Biochemist: What surface does this nanobody cover on its target, a HEPN domain protein from Methanobrevibacter?

Structural biologist: A patch of helices and adjoining loops, mixing hydrophobic and polar side chains. All structures and outcomes here are computed, not measured.

Biochemist: I number both chains sequentially, without an antibody scheme.

Target: MGFDWNKFYDVGIFLLDYSDKEEYQRSGIGRLYYACFGESRLYYEKAFLSVLPSKDSHSILIATLENSIYEEEQELGEYLHKLRNSRNRADYGVKLKRYDVNNSRNNAKLILKLLDEFYRNPVRPI

Starting nanobody: QVQLQESGGGLVQAGGSLRLSCAASGSGVNLYITGWYRQAPGKQREFVAISVGDSAAYAGSVKGRFTISRDNAKNTVYLQMNSLEPEDTAVYYCNVAQDKKKYWGQGTQVTVSA

In silico complex, binder last:
């Protein structure tokens, strides 16, 4: 098995808690997003029996989840979409707003909790 | 409101090809996110393909055999199905996602005989 993407969540939280300086906050949001993207991709590959393309993999993953026939997968996609928007602002935006930091913490935590619940109580029939 | 109508289904022998069409109508049609799903008798509807802009992903069982595409001038989504197998027998549904809503067609039957 490859890298454990949950370790990026721990790094992300550490960076956010270490300093209020923007470079730590922006970097922390980035790690939170990649933790959630990595874990969501692993879920996608098993649940959809599909491999993401190398191009536009983030957009495809989010759209496929949001377009799912299962409401639980739609919810995962919606929060991953919101977290990606916060990461984009953290990477490229002139301003980083406090709600981006707070929402990133909350959305990343929820995404990983949803994925854990999906593994324990599968959304899809056998 | 967007309305979708699939066509192009039918009976085909294994190894054959079909091209499904999905005509979209209504105001404000946007085919940026489109997909194909299928439902065999007694089974749940399952993912076949999705397109986002110029990128696509496919279920592993159809990758390399099926191709999703669209023609924005005709407001039409396509699914080219090659090397069909009896296991591809199903009702095929197109869908379009826009403005936080999902729109589905009524489906077209594809039957692949051995």
């Amino acid at each position: 098995m490859g890298f454990d993407w949950n370790k990026f969540y721990d790094v992300g939280i550490f960076l956010l808690d270490y300093s209020d300086k923007e470079e730590y906050q922006r970097s922390g949001i980035g790690r939170l997003y990649y933790a959630c993207f990595g874990e969501s991709r692993l879920y996608y590959e098993k649940a959809f029996l599909s491999v993401l393309p190398s191009k536009d993999s983030h957009s495809i993953l989010i759209a496929t989840l949001e377009n799912s026939i299962y409401e639980e997968e739609q919810e995962l996609g919606e929060y991953l979409h919101k977290l990606r928007n916060s990461r984009n602002r953290a990477d490229y935006g002139v301003k980083l707003k406090r709600y981006d930091v707070n929402n990133s913490r909350n959305n990343a935590k929820l995404i990983l909790k949803l994925l854990d619940e999906f593994y324990r109580n599968p959304v899809r029939p056998i | 409101q967007v309305q979708l109508q699939e066509s192009g289904g039918g009976l085909v022998q294994a190894g054959g090809s079909l091209r499904l069409s999905c005509a979209a109508s209504g105001s404000g049609v946007n085919l940026y996110i489109t997909g194909w799903y299928r439902q065999a008798p007694g089974k749940q509807r399952e993912f076949v393909a999705i397109s986002v802009g110029d990128s696509a992903a496919y279920a592993g069982s159809v990758k390399g055999r099926f191709t999703i595409s669209r023609d924005n001038a005709k407001n039409t989504v396509y699914l080219q199905m090659n090397s069909l197998e009896p296991e591809d027998t199903a009702v095929y549904y197109c869908n379009v996602a826009q403005d936080k809503k999902k729109y589905w067609g009524q489906g077209t039957q594809v039957t692949v005989s051995a």

With the start as the reference, what do S55R in CDR2 and K102Y in CDR3 do?

Structural biologist: The modelled interaction gets much weaker. In the reference, S55 hydrogen-bonds to target D56, and K102 to target Q74 and the E66 backbone. The variant has no reliable placement, so its contacts are unknown.

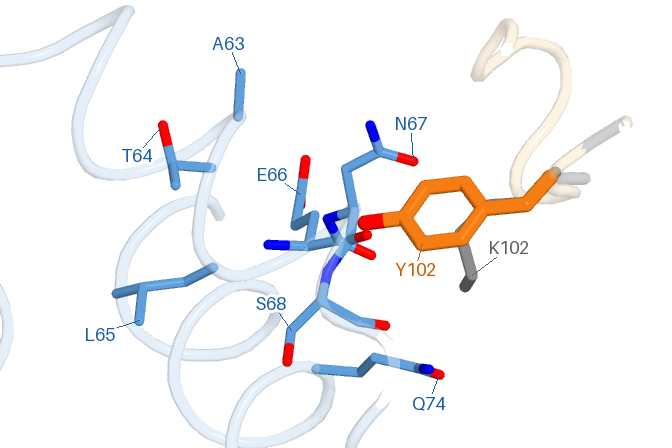
K102Y near target E66, N67 and Q74, overlaid on the earlier pose, with the old side chain gray, the new orange and target residues blue. Here and below, any dashes link polar atoms that lie close in one sampled model; the description keeps to bonds found in a majority of the models.

Biochemist: And S55Y with N95S in CDR3?

Structural biologist: That ranks far lower, with an uncertain pose. N95 hydrogen-bonds to target N67, which a shorter serine might not reach, but either edit could be responsible.

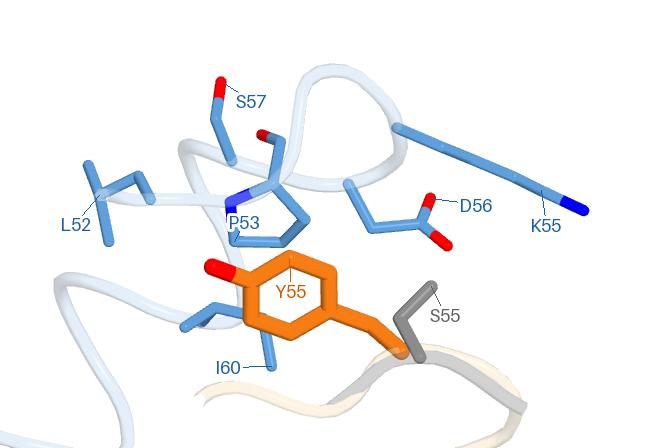
S55Y near target D56 and I60, overlaid on the earlier pose.

Biochemist: What about S55M with N95I?

Structural biologist: The calculation strongly disfavors it and yields no dependable pose. Hydrophobic side chains replace both hydrogen-bonding groups, plausibly leaving target D56 and N67 without those partners.

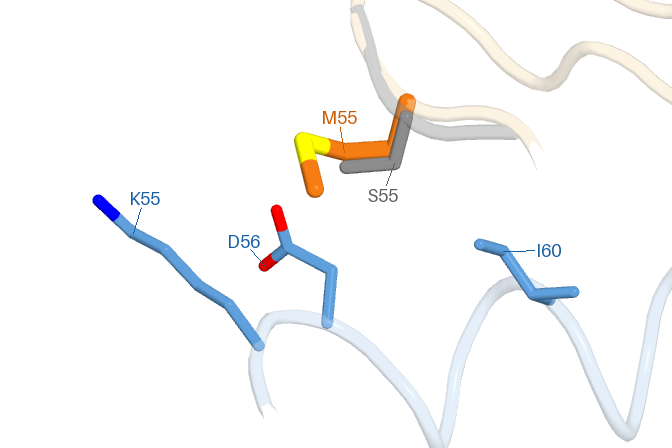
S55M beside target K55, D56 and I60.

Biochemist: How do S55Q and N95Q fare?

Structural biologist: They underperform in silico. Q95 bonds to the backbone of target N67, but Q55 only packs against target K55, D56 and I60, losing serine's hydrogen bond. Binder D54 also comes near target D56, a possible repulsion.

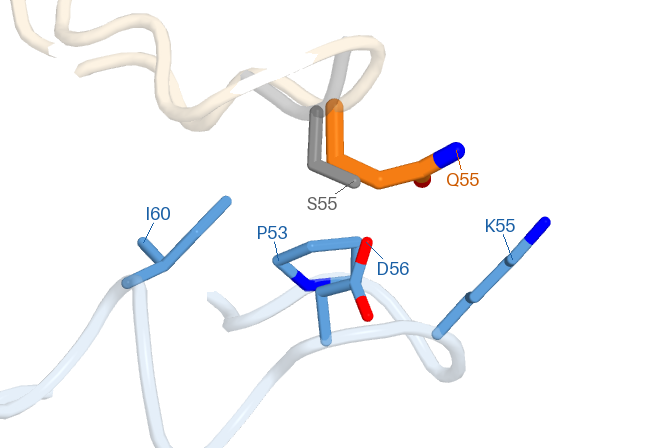
S55Q beside target K55, D56 and I60.

Biochemist: What happens with I50M and V52M in CDR2?

Structural biologist: The pair ranks far lower. Both original residues rest on target I60, and I50 also covers A63 and T64. Long, flexible methionines may fit this helix poorly, though the pose is too uncertain to tell.

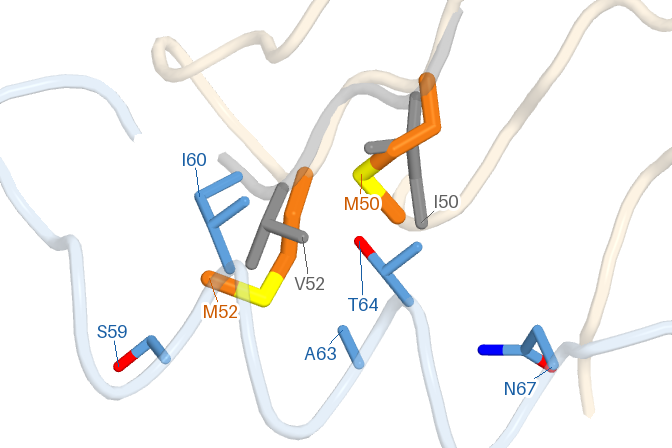
I50M and V52M beside target I60, A63 and T64.

Biochemist: And S55F with K102R?

Structural biologist: They underperform badly in silico, without a trustworthy pose. Phenylalanine lacks the hydroxyl that bonds to target D56. Arginine keeps lysine's charge, but its own effect cannot be separated out.

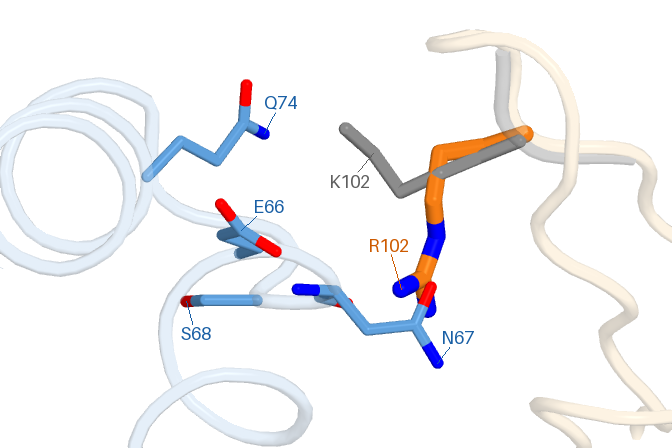
K102R near target E66, N67 and Q74, overlaid on the earlier pose.

Biochemist: What of A59H in CDR2 and K100G in CDR3?

Structural biologist: The modelled interaction gets stronger, and this becomes the reference. A59 only grazes target F48 and L49, whereas the histidine ring packs against both. Binder G60 switches its backbone hydrogen bond from target L49 to F48, and binder A57 meets target I60. Position 100 has no persistent contact either way, so the ring is the likelier, though unproven, cause.

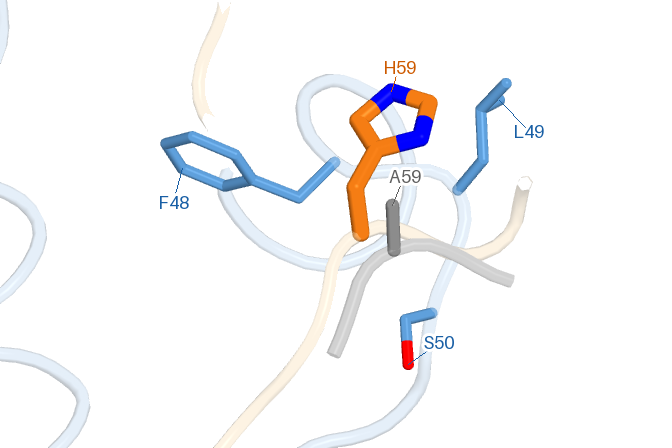
A59H beside target F48, L49 and S50.

Biochemist: What does S55Y do alone?

Structural biologist: It ranks lower. Tyrosine lies against target K55 and D56 but loses the hydrogen bond to D56 and the packing on I60. Binder A57 also leaves I60. Serine's short reach seems to suit this spot.

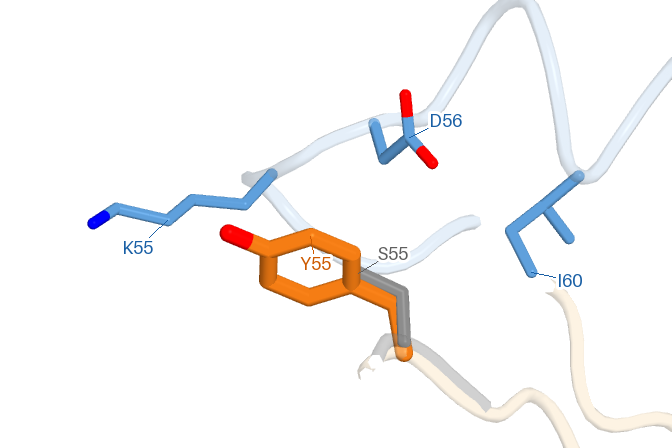
S55Y beside target K55, D56 and I60.

Biochemist: And V52P with N95Q?

Structural biologist: The calculation disfavors them. Proline keeps target I60 and adds A63, while position 95 only brushes target N67 in both designs. These contacts don't explain the drop, though proline might strain the CDR2 backbone.

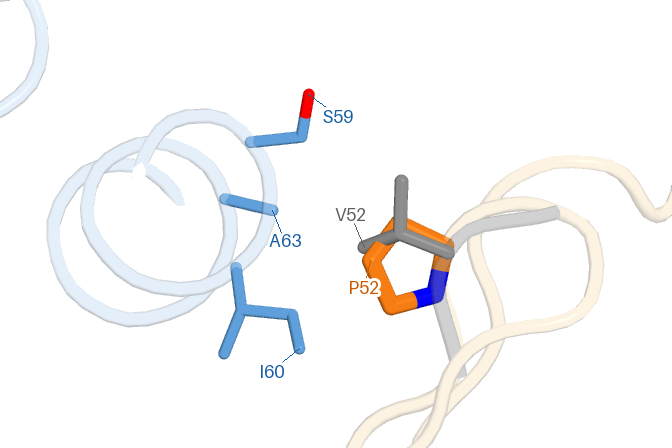
V52P beside target S59, I60 and A63.

Biochemist: How about I33T in CDR1 with H59A?

Structural biologist: The modelled interaction gets weaker. Threonine loosens isoleucine's packing on target A63, and returning to alanine gives up the ring against target F48 and L49. Either loss could matter.

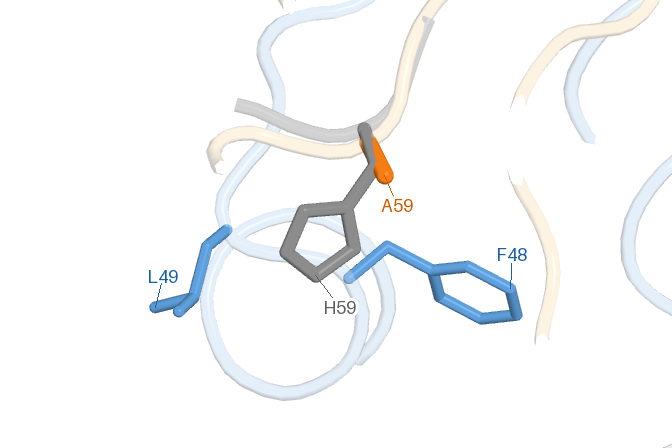
H59A beside target F48 and L49.

Biochemist: What does A97Y in CDR3 do?

Structural biologist: It outperforms the reference in silico and replaces it. Alanine hardly reaches target N67, while tyrosine packs against E66 and N67. This edit comes alone, so the gain is its own, probably from covering more helix surface.

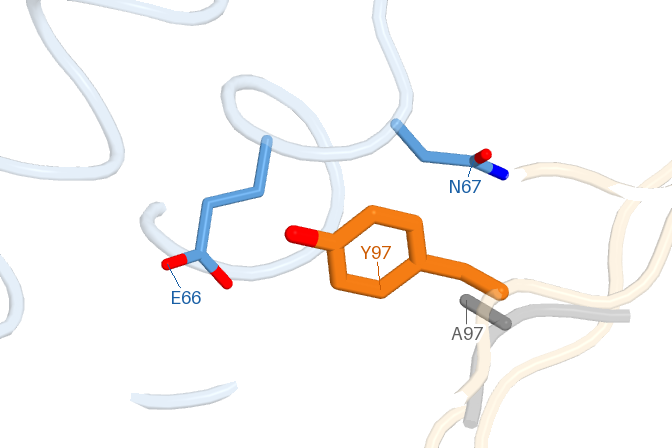
A97Y beside target E66 and N67.

Biochemist: And V29L in CDR1 with A57G in CDR2?

Structural biologist: That ranks higher, and both carry forward. The contacts offer no explanation: position 29 has no lasting contact before or after, and glycine gives up most of alanine's packing on target P53 and I60.

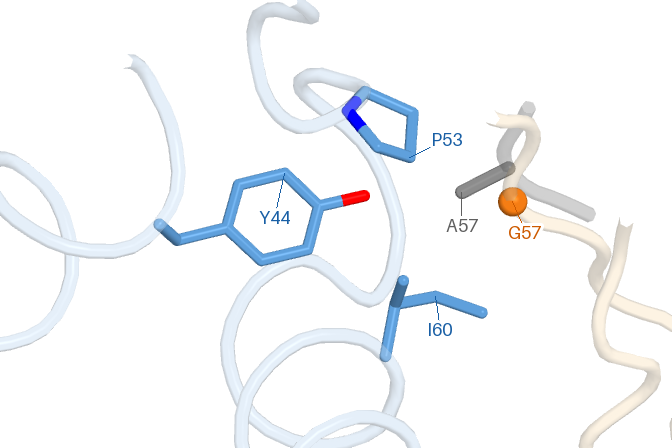
A57G beside target Y44, P53 and I60.

Biochemist: What about H59F with N95I?

Structural biologist: The calculation strongly disfavors them. Phenylalanine still packs on target F48 and L49, but isoleucine loses the hydrogen bond to target N67. Binder Y97 also loses target E66, and binder K102 its bond to Q74. That points toward N95I without isolating it.

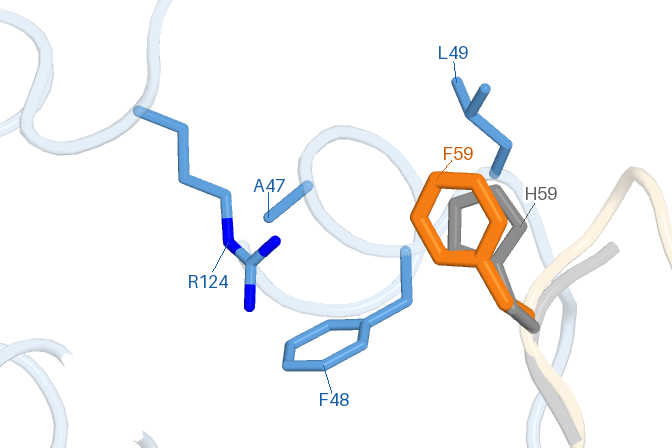
H59F beside target F48 and L49.

Biochemist: How do V52L and Y58I in CDR2 fare?

Structural biologist: They rank lower. Leucine packs on target S59 instead of I60, perhaps a poor exchange of a hydrophobic partner for a polar one. Position 58 keeps its backbone hydrogen bond to target S50, although losing the ring could also matter.

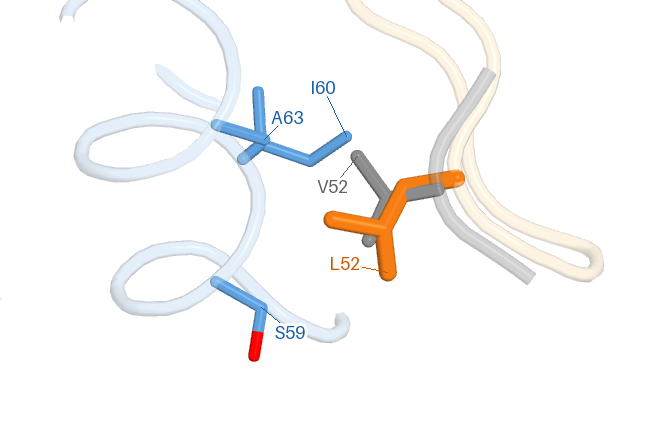
V52L beside target S59, I60 and A63.

Biochemist: And I33N with Y58F?

Structural biologist: The modelled interaction gets stronger, making this the reference. Asparagine keeps isoleucine's packing on target A63 and adds hydrogen bonds to the A63 backbone and N67. F58 keeps the backbone bond to target S50. The amide looks like the main contributor, but the edits come together.

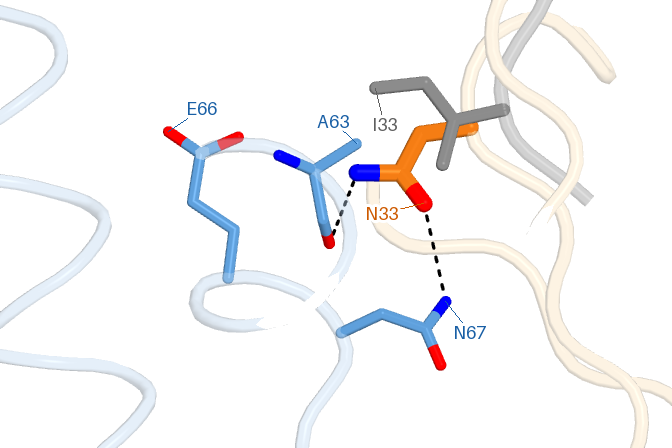
I33N beside target A63, E66 and N67.

Biochemist: What does N33Y do?

Structural biologist: It underperforms in silico. Tyrosine still packs on target A63 but loses both of asparagine's hydrogen bonds, and binder Y37 loses a bond to target N67. This site appears to prefer a compact amide to a large ring.

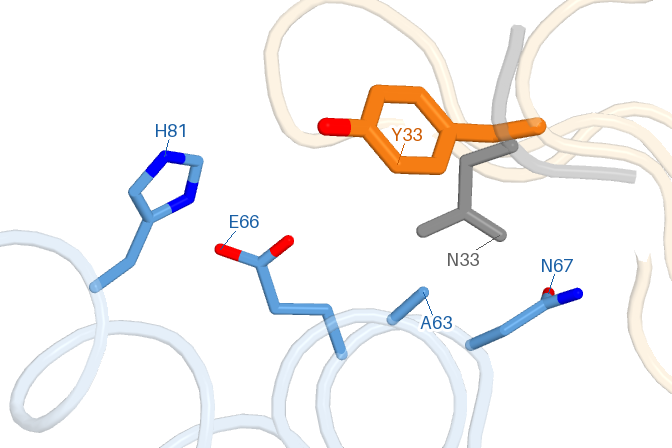
N33Y beside target A63, E66 and N67.

Biochemist: Which design comes out best overall?

Structural biologist: The one from the I33N and Y58F trial, which also carries V29L, A57G, A59H, A97Y and K100G. It ranks far above the start, with a confidently predicted interface.

Final nanobody: QVQLQESGGGLVQAGGSLRLSCAASGSGLNLYNTGWYRQAPGKQREFVAISVGDSAGFHGSVKGRFTISRDNAKNTVYLQMNSLEPEDTAVYYCNVYQDGKKYWGQGTQVTVSA

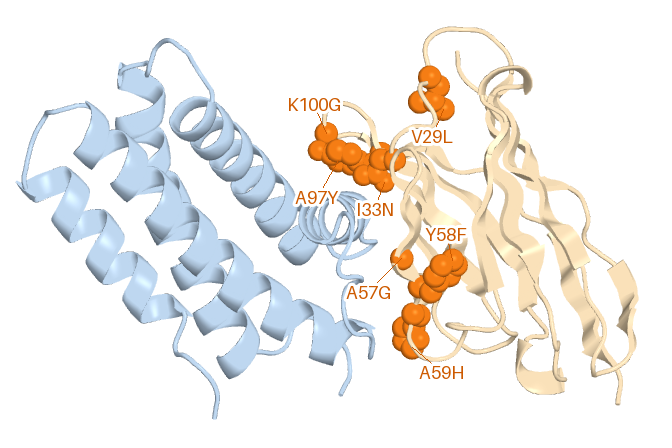
The final complex, with the target pale blue, the binder pale orange and side chains that differ from the start as orange spheres.

Biochemist: So what does this target want from a binder?

Structural biologist: The predictions favor polar groups around target N67, supplied by binder N33, Y37 and N95, with K102 bonding to Q74 nearby. They favor a ring at binder 59 against target F48 and L49, and tyrosine at 97, which in the final model spans target E66, N67, Q74 and E78. Branched I50 and V52 cover the helix around target A63, and small S55 bonds to D56. Framework F47 and W104 add packing on target F48 and I69.

Avoid tyrosine at binder 33 or 55, each disfavored on its own. Be wary of other large residues at 55 and of replacing I50, V52, N95 or K102: those variants all rank lower, though only as paired edits.